Side-chain swaps in a minibinder against an Hsp90 ATPase activator homologue

The target is an Activator of Hsp90 ATPase homologue 1/2-like C-terminal domain-containing protein from Bacillaceae.

Target sequence: MIARIEKLDQVKTAVYVRRLNHSAAEVWAYLTENEKLKQWFAELEIQSLEPGGTIHFNFGDGNYEQIEILDVETNKRFSFTWPPKNTVRFELKETAGGCELTFREFLYEIDDHTAKDLTGWHVCLDVIEALLDGKSIENRKEYWEKYYPIYHALMGL

Starting minibinder: SEEEEFEDKAVALILEFVKIAYDVLENGKFPSDKARKKQRKIFQEQLEAIVAALQEGDVKKFDELIDSALKGAKALQ

Predicted starting complex, target first:
């Protein structure tokens, strides 16, 4: 599902909603356990899962960028900084059929990279859902290219 | 499933609208830059409303918004 744009006090937020056939605990594991996390976002590695803790964004050459964890409530909320100036938040709500995942990026800064970043998050969420279902997405780049024109337009025609 | 088929069709319609909107804004004739900016703002608001209606699952609202947006955009090509 394509993100909607919310506006509050001149700040835009991209809001993705995914209705999953899996419990909040199952989804939480894919967000917070490194062996599962790396399957949908290979560069990310959680160092300490707590508010004020760190995630490493690994560049593949031994260098990394530090990302600060802002909020953690098991099976409910996971939030961290998203360089250079944005933040992201996962929220999980138990449902009769499984779990509703709401993902937000708070766009304190919008630049030429923002649409690519939002398209990347769309594909990441598709990959998380596929992994939970015991599937894989073979053509992540093709998915990205499909949705990129929409996110580019959402950031500004 | 019927939900997947609807979503695929909805995404295709949104992509069609986006393509036409870019074409109009890039290649269309406007009497001024102010007129182009006004049309760009109209397309932007339409796109945001269409995507919000789709996310809400409001099929009737989505159909009305996308049909109106496509008709308006095609008329400006």
């Amino acid at each position: 599902m394509i993100a909607r744009i919310e506006k509050l006090d001149q700040v835009k937020t991209a809001v993705y909603v995914r209705r999953l056939n899996h419990s909040a605990a199952e989804v939480w594991a894919y967000l917070t356990e490194n062996e599962k996390l790396k399957q949908w976002f290979a560069e990310l590695e959680i160092q300490s899962l707590e508010p004020g803790g760190t995630i490493h964004f690994n560049f593949g050459d031994g260098n990394y960028e530090q990302i600060e964890i802002l909020d953690v409530e098991t099976n409910k909320r996971f939030s961290f900084t998203w360089p250079p100036k944005n933040t992201v938040r996962f929220e999980l709500k138990e449902t009769a059929g499984g779990c509703e995942l709401t993902f937000r990026e708070f766009l304190y800064e919008i630049d030429d990279h923002t649409a690519k970043d939002l398209t990347g998050w769309h594909v990441c969420l598709d990959v998380i859902e596929a992994l939970l279902d015991g599937k894989s997405i073979e053509n992540r780049k093709e998915y990205w290219e499909k949705y990129y024109p929409i996110y580019h337009a959402l950031m500004g025609l | 499933s019927e939900e997947e088929e609807f979503e695929d069709k909805a995404v295709a319609l949104i992509l069609e609208f986006v393509k036409i909107a870019y074409d109009v804004l890039e290649n269309g004739k406007f009497p001024s830059d102010k007129a182009r900016k006004k049309q760009r703002k109209i397309f932007q608001e339409q796109l945001e409303a269409i995507v919000a209606a789709l996310q809400e699952g409001d099929v009737k609202k989505f159909d009305e918004l996308i049909d109106s947006a496509l008709k308006g955009a095609k008329a400006l090509q």

Every structure and every effect on binding here is a computer prediction, and none has been measured.

The binder's I14, in helix 1, rests against the target's I150. Does the I14R mutant bind more tightly or more loosely than the starting design? Far more loosely, by prediction, and no reliable bound structure emerges. A long, charged side chain probably cannot settle on this hydrophobic spot. The starting design remains the incumbent, the best so far and the parent of the next mutant.

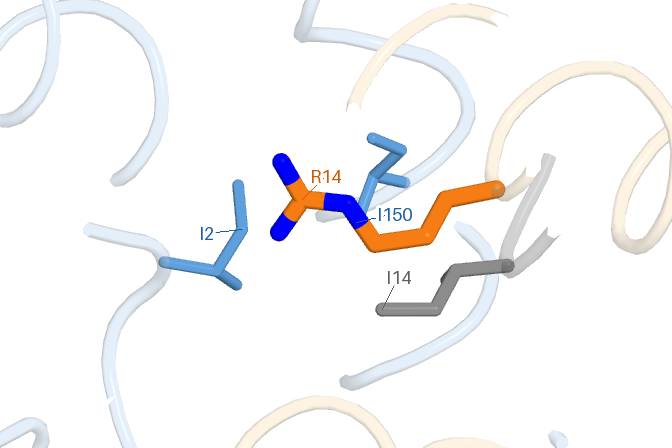
I14R near the target's I2 and I150, with the old side chain gray, the new one orange and target residues blue. These views use one predicted model apiece and draw its polar contacts as dashes; the description keeps to bonds found in a majority of the models.

One turn along, the binder's V18 touches the target's A153. Is binding worse or better with V18I? It is predicted to be better, and this mutant becomes the incumbent. Isoleucine keeps A153 and also reaches I150, so its extra carbon likely fills space against the target's helix. Elsewhere, the binder's Y22 loses A153, while its Q55 gains a hydrogen bond to the backbone of the target's I2.

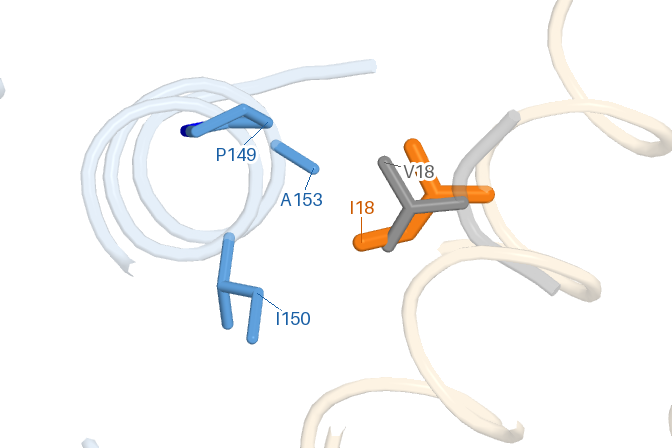
V18I with the target's P149, I150 and A153.

That Q55, in helix 2, lies against the target's M1, R4 and V17, and hydrogen-bonds to R4 and the backbones of I2 and V15. Does binding go down after Q55G? Yes, predicted binding drops. Glycine only grazes the target's M1 and R19, and the binder's L54 loses M1. The missing hydrogen bonds are the likely cost, and glycine may also loosen the helix.

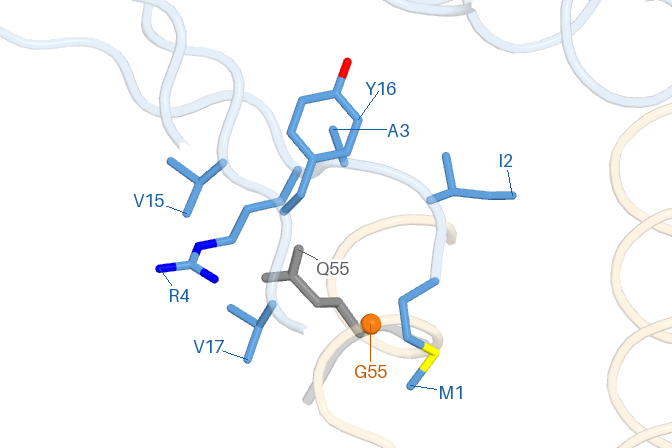
Q55G with the target's M1 to R4 and V15 to V17.

The binder's E48, also in helix 2, forms a salt bridge with the target's K7. Is E48R a favourable swap? No, it is computed to be unfavourable. Arginine meets the target's I5 and L154 and hydrogen-bonds to the L154 backbone, but it gives up the salt bridge and brings positive charge near the target's K12. These lysines seem to prefer an acidic partner.

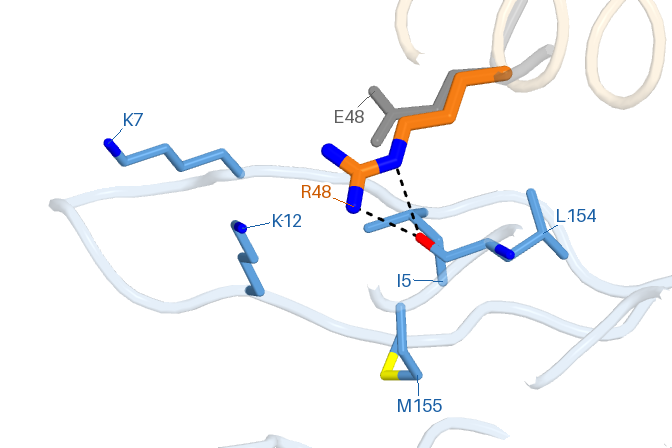
E48R with the target's I5, K7, K12 and L154.

In helix 1, the binder's E7 hydrogen-bonds to the backbone of the target's M1. Is E7Q a good or a bad idea for binding? Neither: predicted binding holds about steady, and the incumbent stays. Glutamine merely brushes the target's M1, I2 and Y147, which suggests that neither the charge nor that bond is essential.

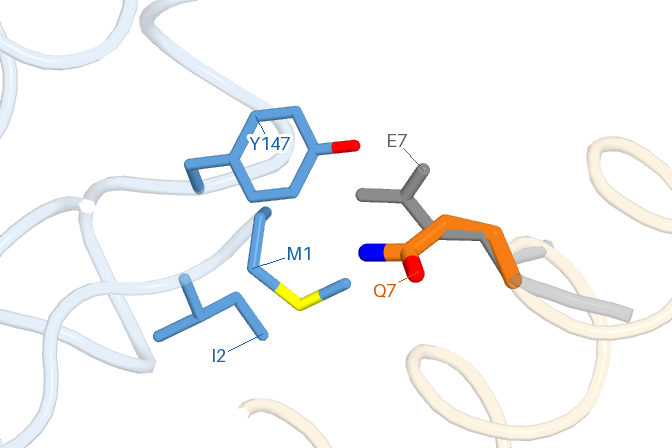
E7Q with the target's M1, I2 and Y147.

The binder's Y22, in helix 1, hydrogen-bonds to the target's H152 and leans on L157. Is the Y22K mutant tighter or looser than the incumbent? Tighter, in the prediction, so it takes over, carrying V18I with it. Lysine keeps L157 but drops the hydrogen bond, and the binder's V11 leaves the target's Y147. The contacts do not explain the gain, though a flexible, positive side chain may suit the target's nearby carboxyl terminus.

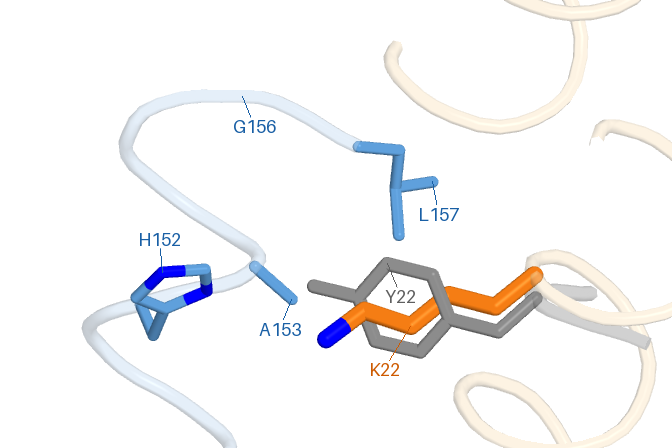
Y22K with the target's H152, A153, G156 and L157.

The binder's L54, in helix 2, sits against the target's M1. Does L54F make binding worse or better? Worse, as modelled. Phenylalanine touches both M1 and I2, so more contact is no guarantee of improvement. The rigid ring may fit less comfortably than leucine.

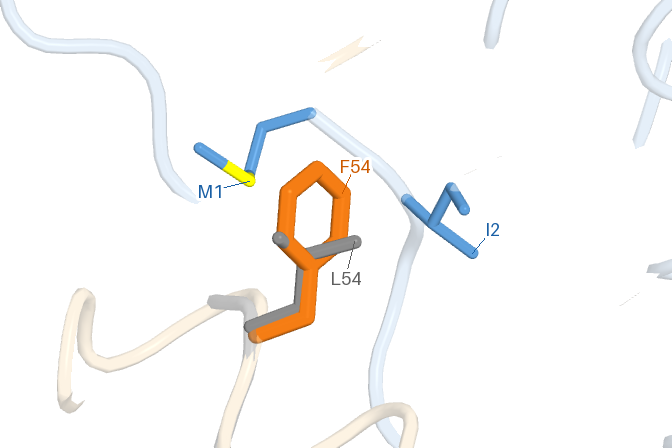
L54F with the target's M1 and I2.

In the current incumbent, the binder's E7 hydrogen-bonds to the target's Y147. Does binding fall with E7I? Yes, it is expected to fall. Isoleucine cannot make that bond and only skims the target's M1. Since glutamine is tolerated, the position probably favours a polar side chain, charged or not.

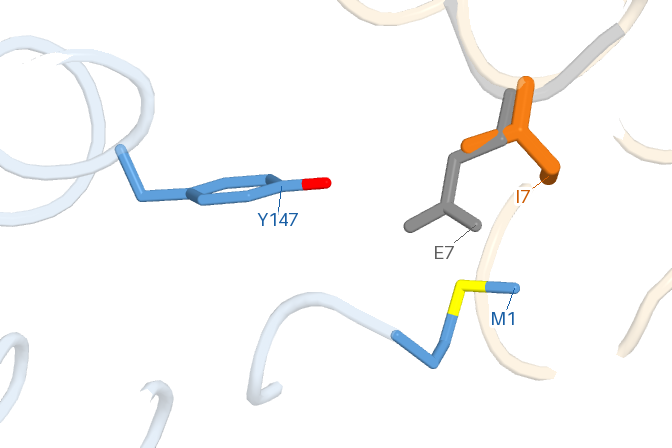
E7I with the target's M1 and Y147.

The binder's L47, in helix 2, nestles against the target's A153 and L154. Does L47M favour binding? No, the prediction is weaker binding. Methionine keeps both partners and adds L157, so lost contact is not the cause. Perhaps branched leucine fills the space more snugly than a flexible chain does.

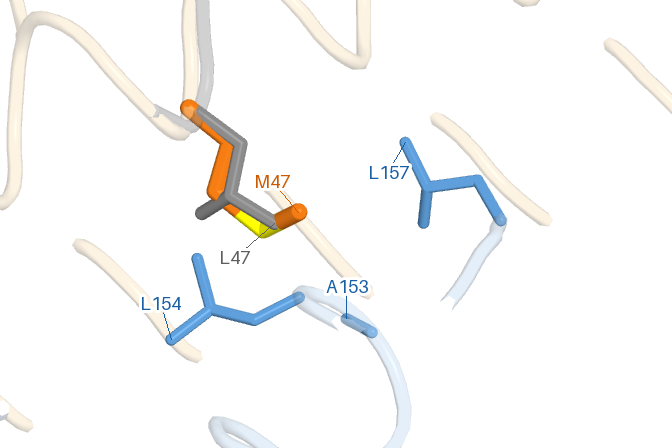
L47M with the target's A153, L154 and L157.

With leucine still on A153 and L154, is the swap L47A a good or a bad idea? A bad one, with a large predicted loss of binding. Alanine hardly reaches the target's L154, and the binder's Q55 slips off the target's V17. Shortening the side chain likely leaves a hydrophobic gap, a greater penalty than methionine's change of shape.

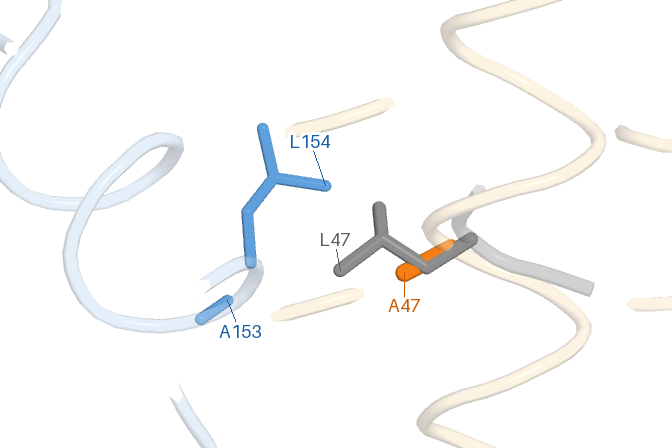
L47A with the target's A153 and L154.

Back at the binder's L54, whose partner is the target's M1, does L54Y give a tighter or a looser complex? The modelled complex is looser. Tyrosine contacts M1 and I2, as phenylalanine does, and the salt bridge from the binder's E48 to the target's K7 disappears. Both results suggest that an aromatic ring is too bulky here.

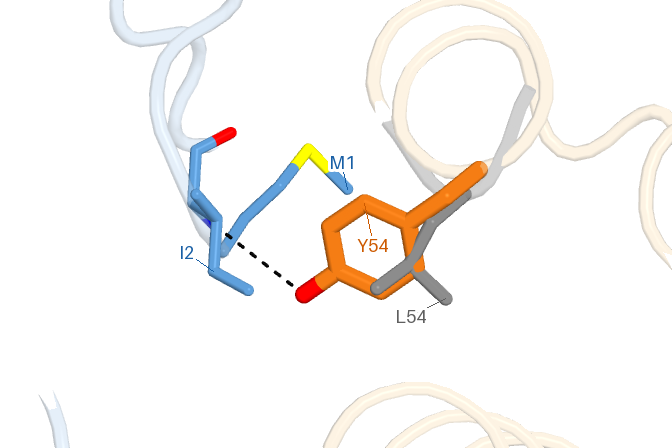
L54Y with the target's M1 and I2.

The binder's Q44, in helix 2, hydrogen-bonds to the backbones of the target's A153, L154 and L157. Is binding worse or better with Q44F? It is predicted to be much worse. The ring lies against L154, G156 and L157 but offers their backbone no polar partner, which probably accounts for the drop. The binder also loses the E48 salt bridge and the bond from Q55 to the target's I2.

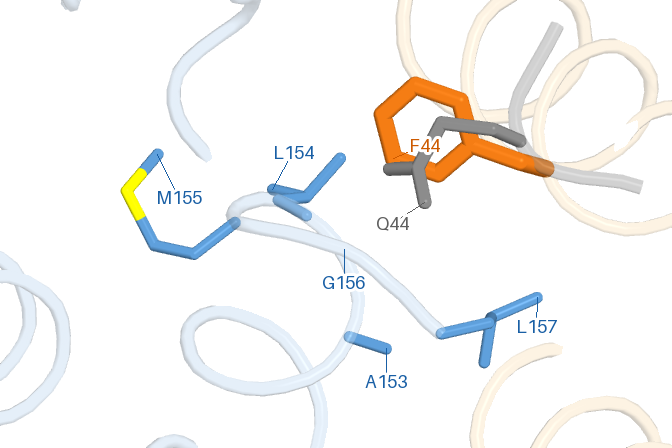
Q44F with the target's A153 to L157.

A turn earlier, the binder's R40 lies along the target's L157 and hydrogen-bonds to its backbone. Does R40S lower binding? Yes, computed binding declines. Position 40 keeps the hydrogen bond, but serine is too short to cover L157, and that cover seems to matter.

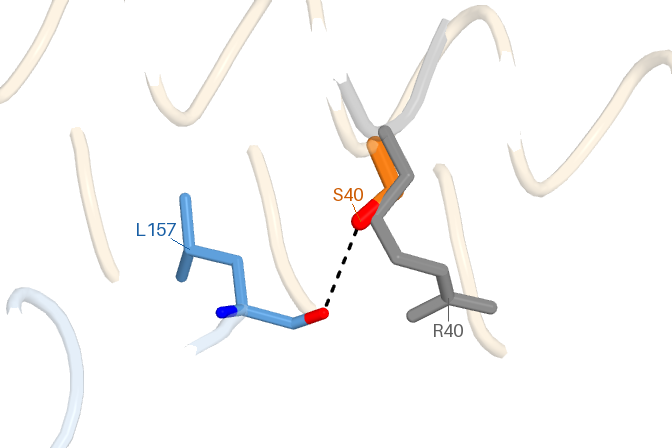
R40S with the target's L157.

The binder's A35, in helix 2, has no lasting contact with the target. Is A35D favourable for binding? Yes, it is predicted to be, and it joins V18I and Y22K in a new incumbent. Aspartate makes no lasting contact either, so the interface offers no explanation. An acidic residue near the start of a helix can stabilise it, but that is only a guess here.

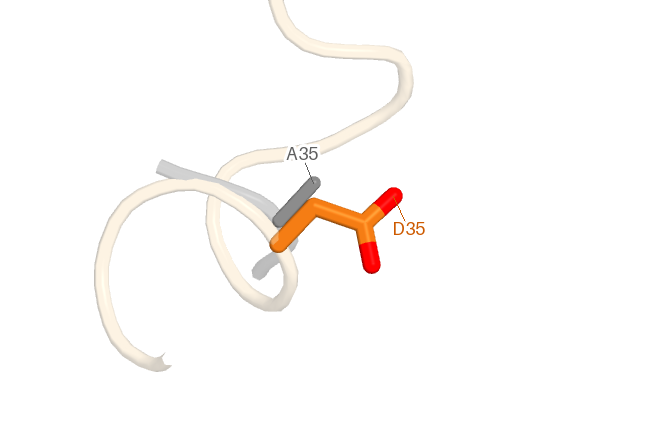
A35D, with no target residue close enough to be drawn.

The binder's F43, in helix 2, just brushes the target's L157. Is F43W a good or a bad idea? Neither, since predicted binding barely moves, and the incumbent stays. Tryptophan touches L157 just as lightly, though the binder's K22 gains a hydrogen bond to the target's H152. This position is probably too peripheral for a larger ring to help.

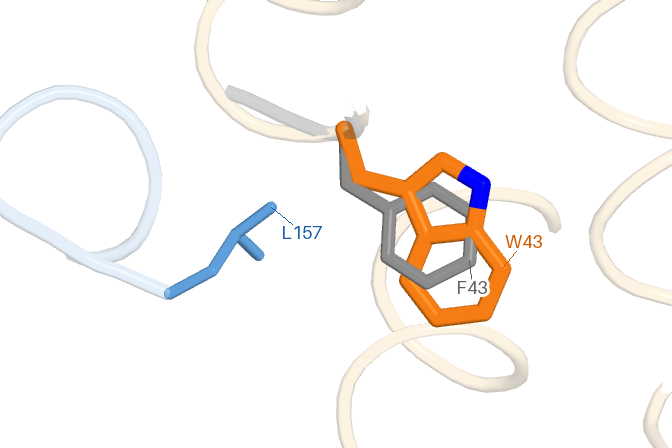
F43W with the target's L157.

The binder's Q44 still bonds to the backbones of the target's A153, L154 and L157. Is the Q44E mutant tighter or looser? Neither: its predicted affinity roughly matches the incumbent's, and it is not kept. Glutamate retains only the bond to L157 and also rests against that residue. Set beside phenylalanine, this suggests that a polar side chain of this size matters more than the full set of bonds.

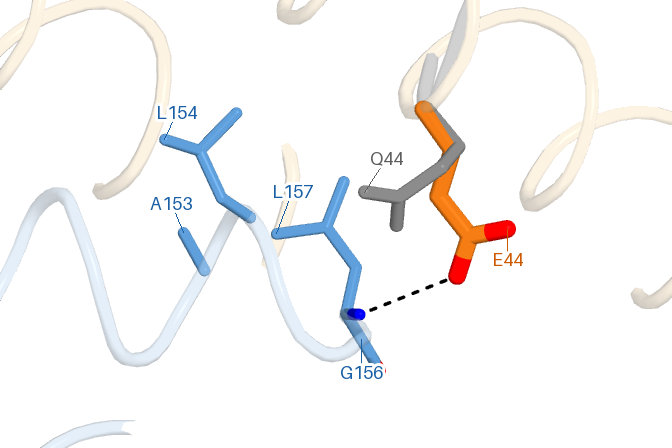
Q44E with the target's A153, L154, G156 and L157.

The binder's R40 both covers the target's L157 and bonds to its backbone. Does R40W leave binding worse or better? About the same, by prediction, so arginine stays. Both interactions survive with tryptophan. Together with the serine result, this points to reach being more important than positive charge.

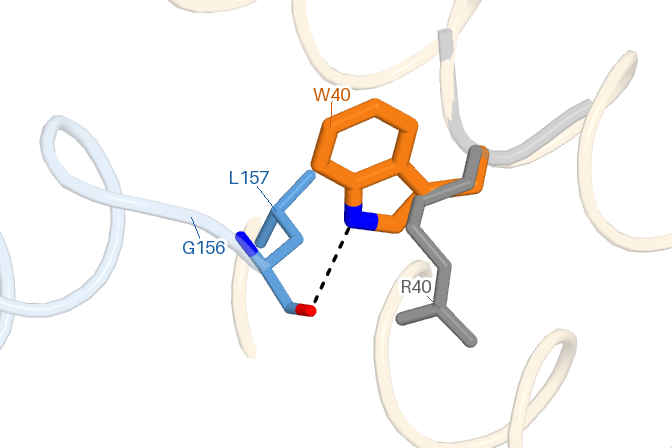
R40W with the target's G156 and L157.

The best design overall carries V18I, Y22K and A35D, and is predicted with a confident interface to bind far better than the start.

Final minibinder: SEEEEFEDKAVALILEFIKIAKDVLENGKFPSDKDRKKQRKIFQEQLEAIVAALQEGDVKKFDELIDSALKGAKALQ

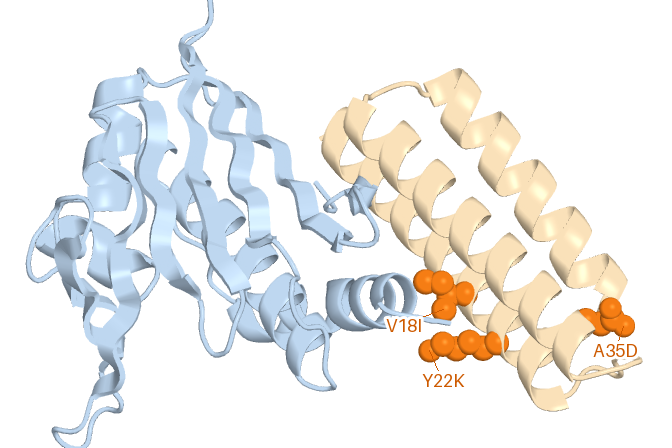
The final complex, with the target pale blue, the binder pale orange and side chains that differ from the start as orange spheres.

On this target, the predictions favour well-fitted aliphatic side chains against the helix bearing I150, A153 and L154: isoleucine at binder positions 14 and 18, and leucine at 47. Leucine also suits position 54, against the target's M1. Around the target's L157, they favour a polar residue at binder position 44, a large one at 40, and lysine over tyrosine at 22. On the target's strands, they favour the binder's Q55 for hydrogen bonding and its E48 opposite K7. Binder position 7 does best polar, and aspartate at 35 helps for reasons that remain unclear.

The swaps predicted to cost most are arginine at 14, alanine at 47 and phenylalanine at 44. The predictions also argue against reversing the charge at 48, trimming 40 or 55, and adding aromatic rings at 54, methionine at 47 or isoleucine at 7.